User: The target is SarZ, an HTH-type transcriptional regulator from Bacillota: MNISMYTYQKQIERIYRKLNHRSTDFLRPYYEKYQISELQYRVLSHIQEHTACTIGACAKALQQDAGNMSATCKKLEKLGYIFRKRSVSDERVVLLYPTESGKACIHTIHDAMYQHYQKQWNHYNDKDKELIVNGLQKLEQFIEMINEKEDPHE
The starting design is a 68-residue minibinder: SERRRIFRELLSAAREALKSGSFSSFFRFRDLYQRWERENRGDFPPSERFILLVAAVIVRARFRLRIR

Predicted structure:
Amino acid sequence: MNISMYTYQKQIERIYRKLNHRSTDFLRPYYEKYQISELQYRVLSHIQEHTACTIGACAKALQQDAGNMSATCKKLEKLGYIFRKRSVSDERVVLLYPTESGKACIHTIHDAMYQHYQKQWNHYNDKDKELIVNGLQKLEQFIEMINEKEDPHE
Amino acid sequence: SERRRIFRELLSAAREALKSGSFSSFFRFRDLYQRWERENRGDFPPSERFILLVAAVIVRARFRLRIR
Repeated sequence: MNISMYTYQKQIERIYRKLNHRSTDFLRPYYEKYQISELQYRVLSHIQEHTACTIGACAKALQQDAGNMSATCKKLEKLGYIFRKRSVSDERVVLLYPTESGKACIHTIHDAMYQHYQKQWNHYNDKDKELIVNGLQKLEQFIEMINEKEDPHE
Repeated sequence: SERRRIFRELLSAAREALKSGSFSSFFRFRDLYQRWERENRGDFPPSERFILLVAAVIVRARFRLRIR
């Protein structure tokens, strides 16, 4: 019996689809409460994680054009979640910072995510939790072994 | 080649999401992967498609479980 890595491809595809199916729908009430879109949440979260980021860097990280990113940041600033400052070393550069309200908004949303998934995790006993973690670690090892710098057979 | 560059970008984004565990790095990988599925997947050999699928599963599972 020859068991190749492709034998399980359809099963792995099904797992991927189940993991993504409506996986963040529970966040919709939070987006409504804070008057933000999913994109605005992602922008705010990025700004909180990366101090003094530029609009250009944020746009690149979120795969948005600079005009759309600038409009998004203006909305977040109007909502009181971020503020903008020009760099003292180059006034053409605009730096983005979260406000305390912005930090609180992101903290609440991330806590909601954690609580949602923690409930699912708590249904597993310790043996199953260990099995899941060990399996994920082996898949990470598989990904780490990929030599992306070589041009093997293409 | 363009395919090699896209493959490296996706794999790098997956590794960054796994290393940092941050929500923004997860969403960056998700967006790159979904775009790749729509626009480029068919041009990739089966081996690279499988590797990226495994990366997508790991990144999503880590985000969902917050293991680290």
Where does it sit?

Expert: The binder's third helix lies against a largely hydrophobic surface that includes target I12, Y16, L19, L139, F142 and I143. Its second helix reaches target Y41, R42, E49 and H110, while its first meets the target's C-terminal region around I146 and E148. Every structure and binding outcome here is a computed prediction, with no measurement behind it.

User: Each step mutates the template, meaning the best design so far. What does P46Q do in helix 3?

Expert: The modelled interface improves, and P46Q enters the template. Proline rests against target Y6. Glutamine keeps that contact and adds a hydrogen bond to target Q9, which proline's side chain cannot make and which probably explains the gain.

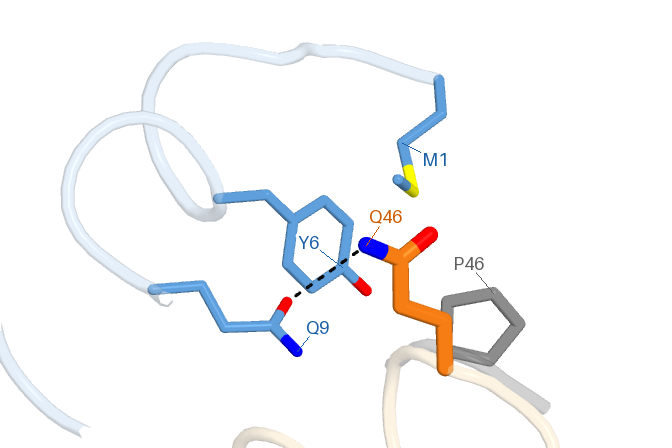
P46Q beside target M1, Y6 and Q9, with the old side chain gray, the new one orange and target residues blue. Only one of the repeated predictions is pictured each time, with dashes for its possible hydrogen bonds; the discussion ignores those that don't recur across predictions.

User: What about F23P, in helix 2?

Expert: Predicted binding is reduced, so F23 stays. Phenylalanine touches target H110 and M113, whereas proline reaches only H110. Next door, binder S24 switches its hydrogen bond from target E49 to H46. The small proline ring likely covers this patch less well.

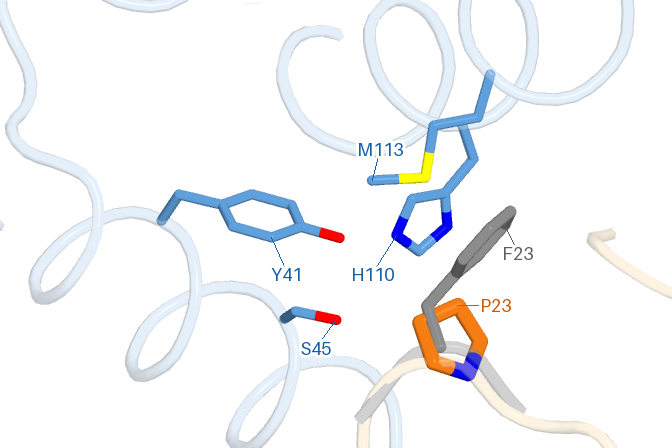
F23P with target Y41, S45, H110 and M113.

User: And S22K, in the loop just before it?

Expert: Predicted binding is essentially unchanged, and the template keeps serine. Its hydrogen bond to target E49 gives way to simple packing by lysine. Although the charges are opposite, no salt bridge appears.

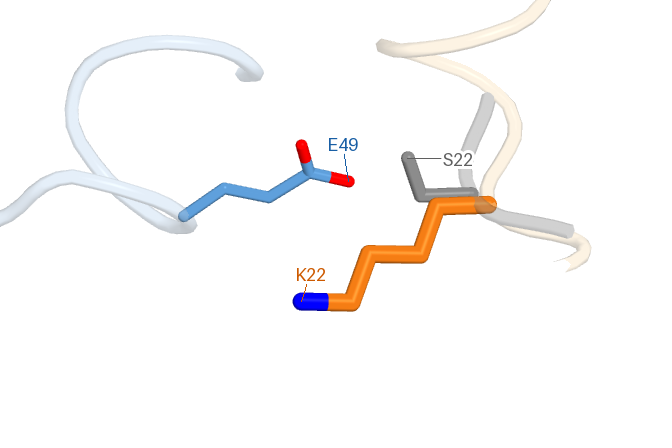
S22K next to target E49.

User: How does L11Y in helix 1 fare?

Expert: It is predicted to be tolerated, without a gain, so L11 remains. Tyrosine lies against target I143 and N147 and hydrogen-bonds to the I143 backbone. However, binder R15 loses its own bond to that backbone, and binder F7 and I51 lose contact with target I146 and F142, respectively. The gains and losses may cancel.

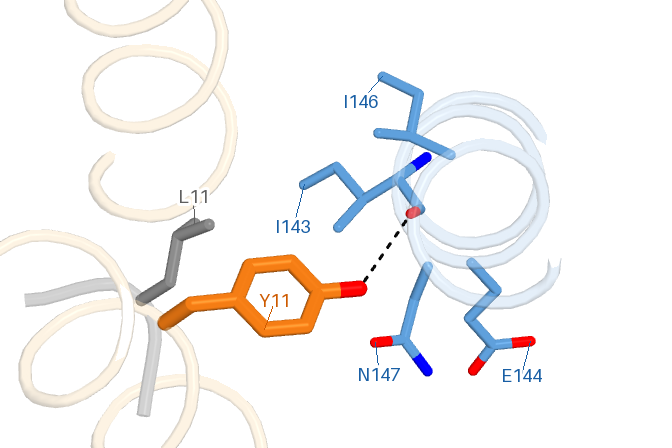
L11Y with target I143, E144, I146 and N147.

User: What happens with R41N in helix 2?

Expert: The predicted effect is neutral, and R41 is retained. Arginine forms a salt bridge with target E13, while asparagine finds no stable partner. That charge pair seems to contribute little overall, perhaps because water competes well for both charges.

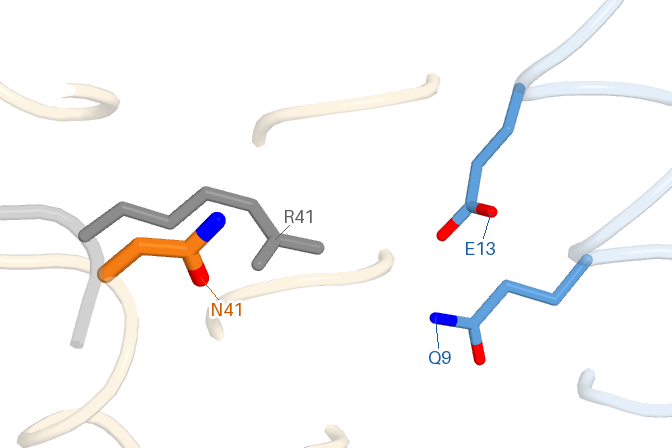
R41N near target Q9 and E13.

User: Does R64L in helix 3 make a difference?

Expert: Predicted binding stays about level, leaving the template as it is. Leucine preserves arginine's packing against target L19 and Y117 but cannot hydrogen-bond to the L19 backbone. This suggests that the nonpolar stretch of arginine does much of the work here.

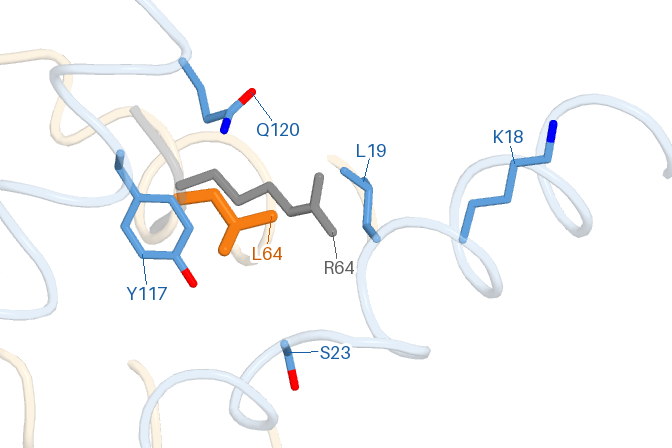
R64L among target K18, L19, S23, Y117 and Q120.

User: What comes of R28Q in helix 2?

Expert: The modelled interface neither improves nor deteriorates, and the mutation is dropped. Both side chains only graze the target's A61, so there is probably little to gain or lose.

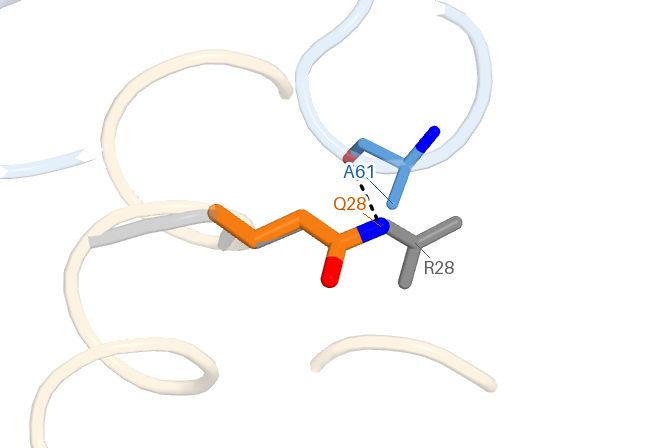
R28Q beside target A61.

User: The next step is L53V, in helix 3. How does it compare?

Expert: Valine is predicted to be tolerated, though it does not replace L53. It keeps leucine's contacts with target I12 and E13 but no longer reaches Y16. Meanwhile, binder V54 picks up target I12 and binder V57 picks up target I15, so the neighbours may compensate for the shorter side chain.

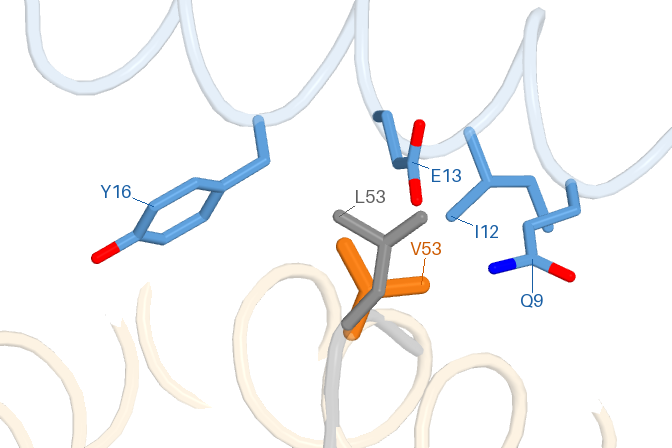
L53V with target Q9, I12, E13 and Y16.

User: And F27Y in helix 2?

Expert: This mutation is predicted to be advantageous and joins P46Q in the template. Phenylalanine sits against target Y41 and R42. Tyrosine stays against Y41 and also hydrogen-bonds to it, although the R42 contact drops out in this model. The likely benefit is a hydroxyl that finds a polar partner while the ring continues to pack.

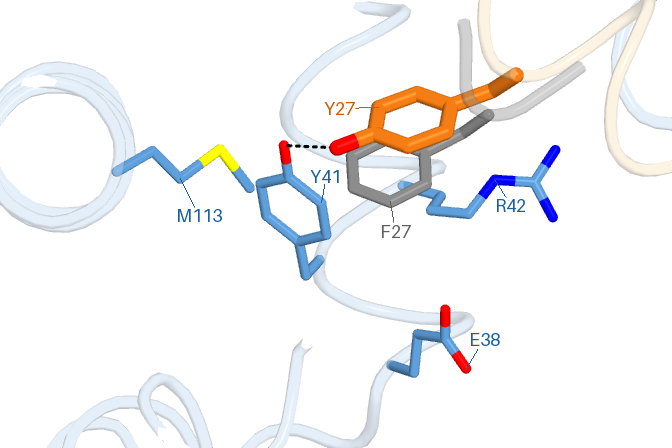
F27Y with target E38, Y41, R42 and M113.

User: What does R60K do in helix 3?

Expert: It leaves predicted binding about the same, so R60 stays. Lysine reproduces the contact with target L19 and the hydrogen bond to target S23, but lacks arginine's bond to target Y117. Either long, positively charged side chain appears to serve.

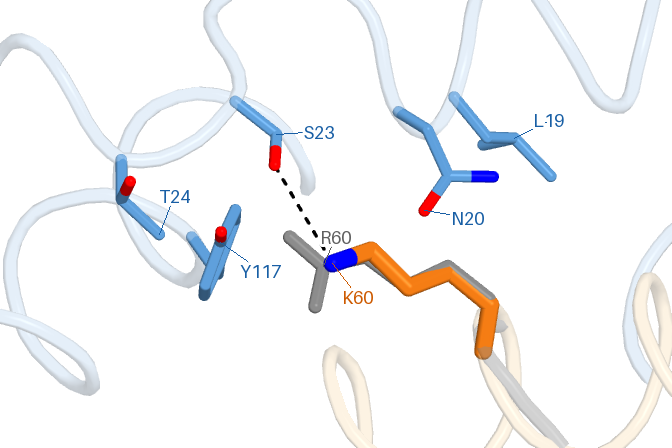
R60K among target L19, N20, S23, T24 and Y117.

User: Returning to position 46, what about Q46E?

Expert: The predicted effect is negative, and the template keeps glutamine. Glutamate still touches target Y6, but the hydrogen bond to target Q9 disappears, as does the contact between binder I58 and target I143. Glutamate has nearly the same shape, yet it is charged and lacks the amide's donor group. Both it and proline miss Q9 and fare worse than glutamine, supporting the idea that this bond matters.

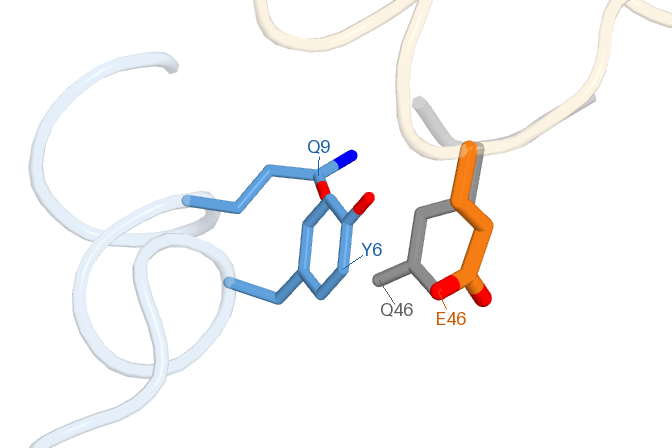
Q46E beside target Y6 and Q9.

User: How does F50Y in helix 3 turn out?

Expert: Predicted binding is effectively unchanged, and F50 remains. Either ring nestles among target M5, Y6, Q9 and I12. Tyrosine adds a hydrogen bond to the M5 backbone, but both it and binder V54 lose touch with target F142. The lost packing plausibly offsets the new bond.

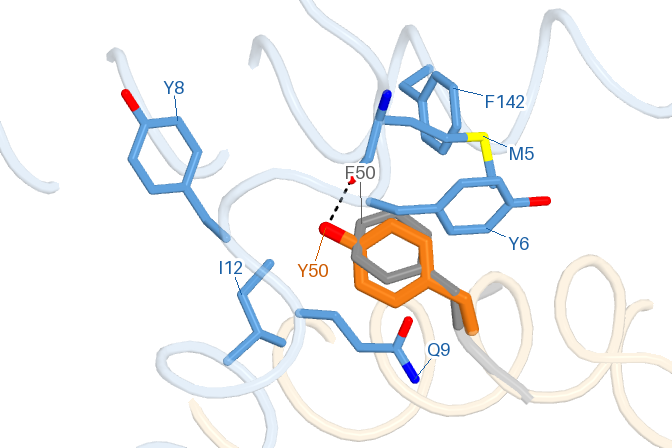
F50Y surrounded by target M5, Y6, Y8, Q9, I12 and F142.

User: What is the effect of R4A in helix 1?

Expert: Alanine is predicted to be tolerated, but it is not carried forward. Arginine's salt bridges to target D151 and E154 vanish, and alanine makes no lasting contact. Those partners lie in the target's C-terminal tail, where flexibility may make charge pairs worth little.

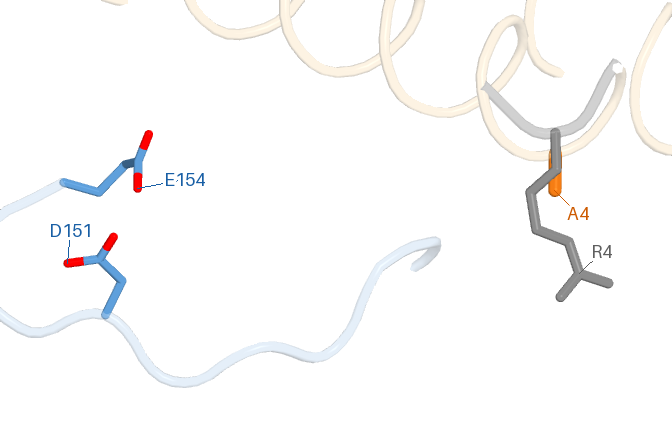
R4A near target D151 and E154.

User: Back at position 27, what does Y27E do?

Expert: The modelled interface deteriorates sharply, so Y27 is kept. Glutamate loses both the packing and the hydrogen bond with target Y41 and settles on no other partner. Farther away, binder R8 and L11 lose contacts with the target's tail. Since phenylalanine and tyrosine both do much better, the aromatic ring is probably the main requirement, with the hydroxyl a refinement.

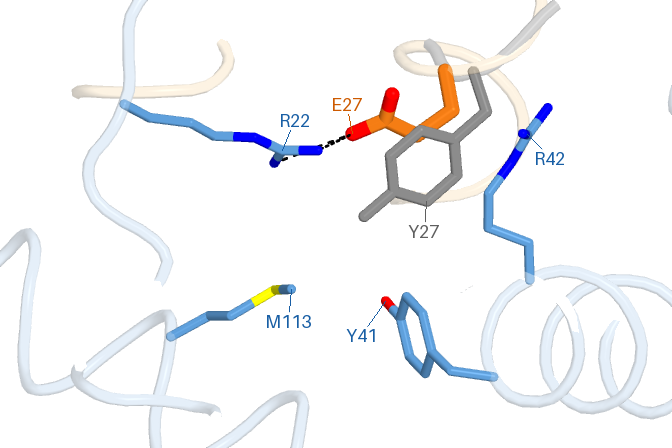
Y27E with target R22, Y41, R42 and M113.

User: And F23K, also in helix 2?

Expert: It is predicted to be severely damaging, and F23 stays. In the template, phenylalanine leans on target H110 while its backbone hydrogen-bonds to target E49. With lysine, the binder cannot be placed reliably, so there are no new contacts to interpret. Taken with the proline result, this suggests a need for a bulky hydrophobic side chain.

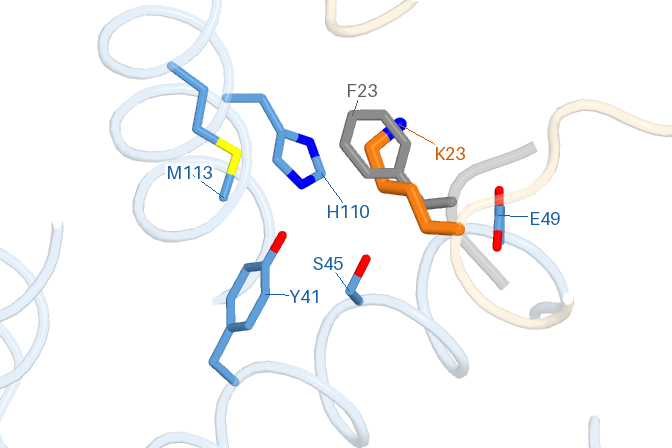
F23K with target Y41, S45, E49, H110 and M113.

User: What follows from R62L in helix 3?

Expert: Predicted binding is greatly reduced, and the template retains arginine. Leucine trades the salt bridge with target E140 for a contact with target L136. Binder L18, I58 and A61 also lose their packing against target E140, I143 and L136, respectively. This salt bridge may help seat the surrounding hydrophobic residues, which would distinguish it from those at binder positions 4 and 41.

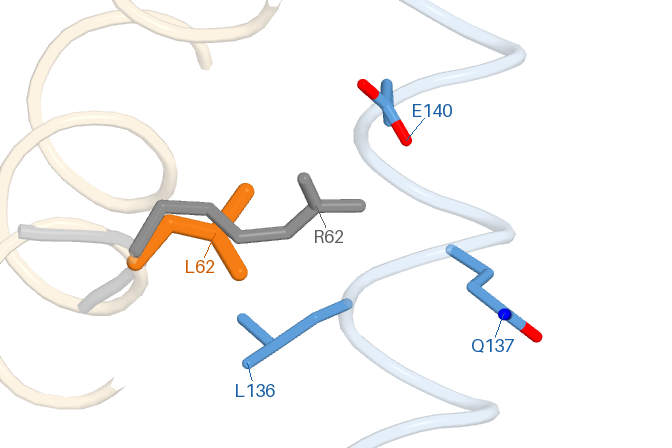
R62L beside target L136, Q137 and E140.

User: One helical turn away, how does I58V fare?

Expert: The predicted effect is positive, and I58V goes into the template. Isoleucine touches target L136, L139, E140 and I143, while valine keeps only L139 and E140. Binder R62 now packs against E140 as well as forming its salt bridge. A smaller side chain might relieve crowding and let that arginine settle, but the contacts alone do not clearly explain the gain.

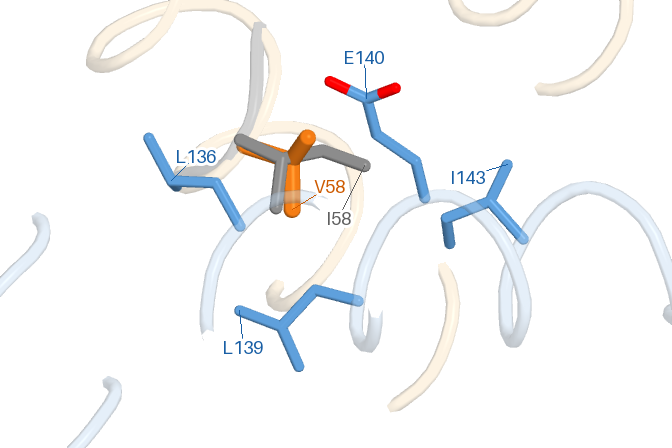
I58V with target L136, L139, E140 and I143.

User: Which design is best overall?

Expert: It carries P46Q, F27Y and I58V. Its predicted binding is greatly improved over the starting design, and its interface is modelled with confidence.

Its sequence is: SERRRIFRELLSAAREALKSGSFSSFYRFRDLYQRWERENRGDFPQSERFILLVAAVVVRARFRLRIR

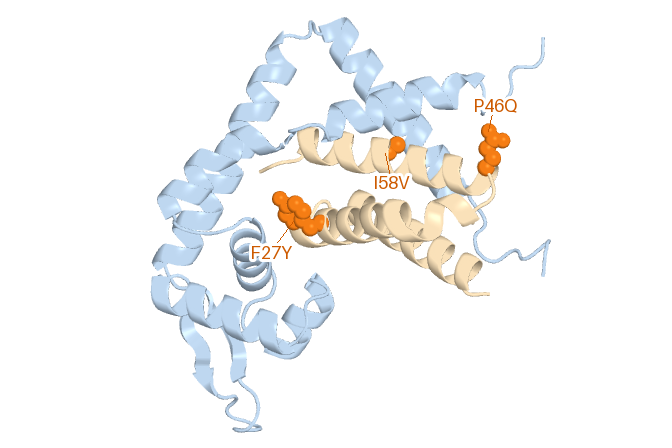
The whole final complex, with the target pale blue, the binder pale orange and the side chains changed by F27Y, P46Q and I58V as orange spheres.

User: What does this target want from a binder?

Expert: The predictions favor a hydrophobic face on helix 3, where binder F50, L53, V54, V57 and V58 cover target I12, Y16, L139, F142 and I143. Valine is preferred to isoleucine at position 58. Polar contacts flank that face: a neutral amide at binder position 46 bonds to target Q9, and an arginine at 62 pairs with target E140.

On helix 2, they favor aromatic rings, with phenylalanine at 23 against target H110 and tyrosine at 27 packing against and hydrogen-bonding to target Y41. Binder positions 4, 11, 22, 28, 41, 50, 53, 60 and 64 each accept the one substitution tried, so an extra hydrogen bond or a lost salt bridge need not change predicted binding.

The choices to avoid, according to the models, are proline or lysine at 23, glutamate at 27 or 46, and leucine in place of the arginine at 62.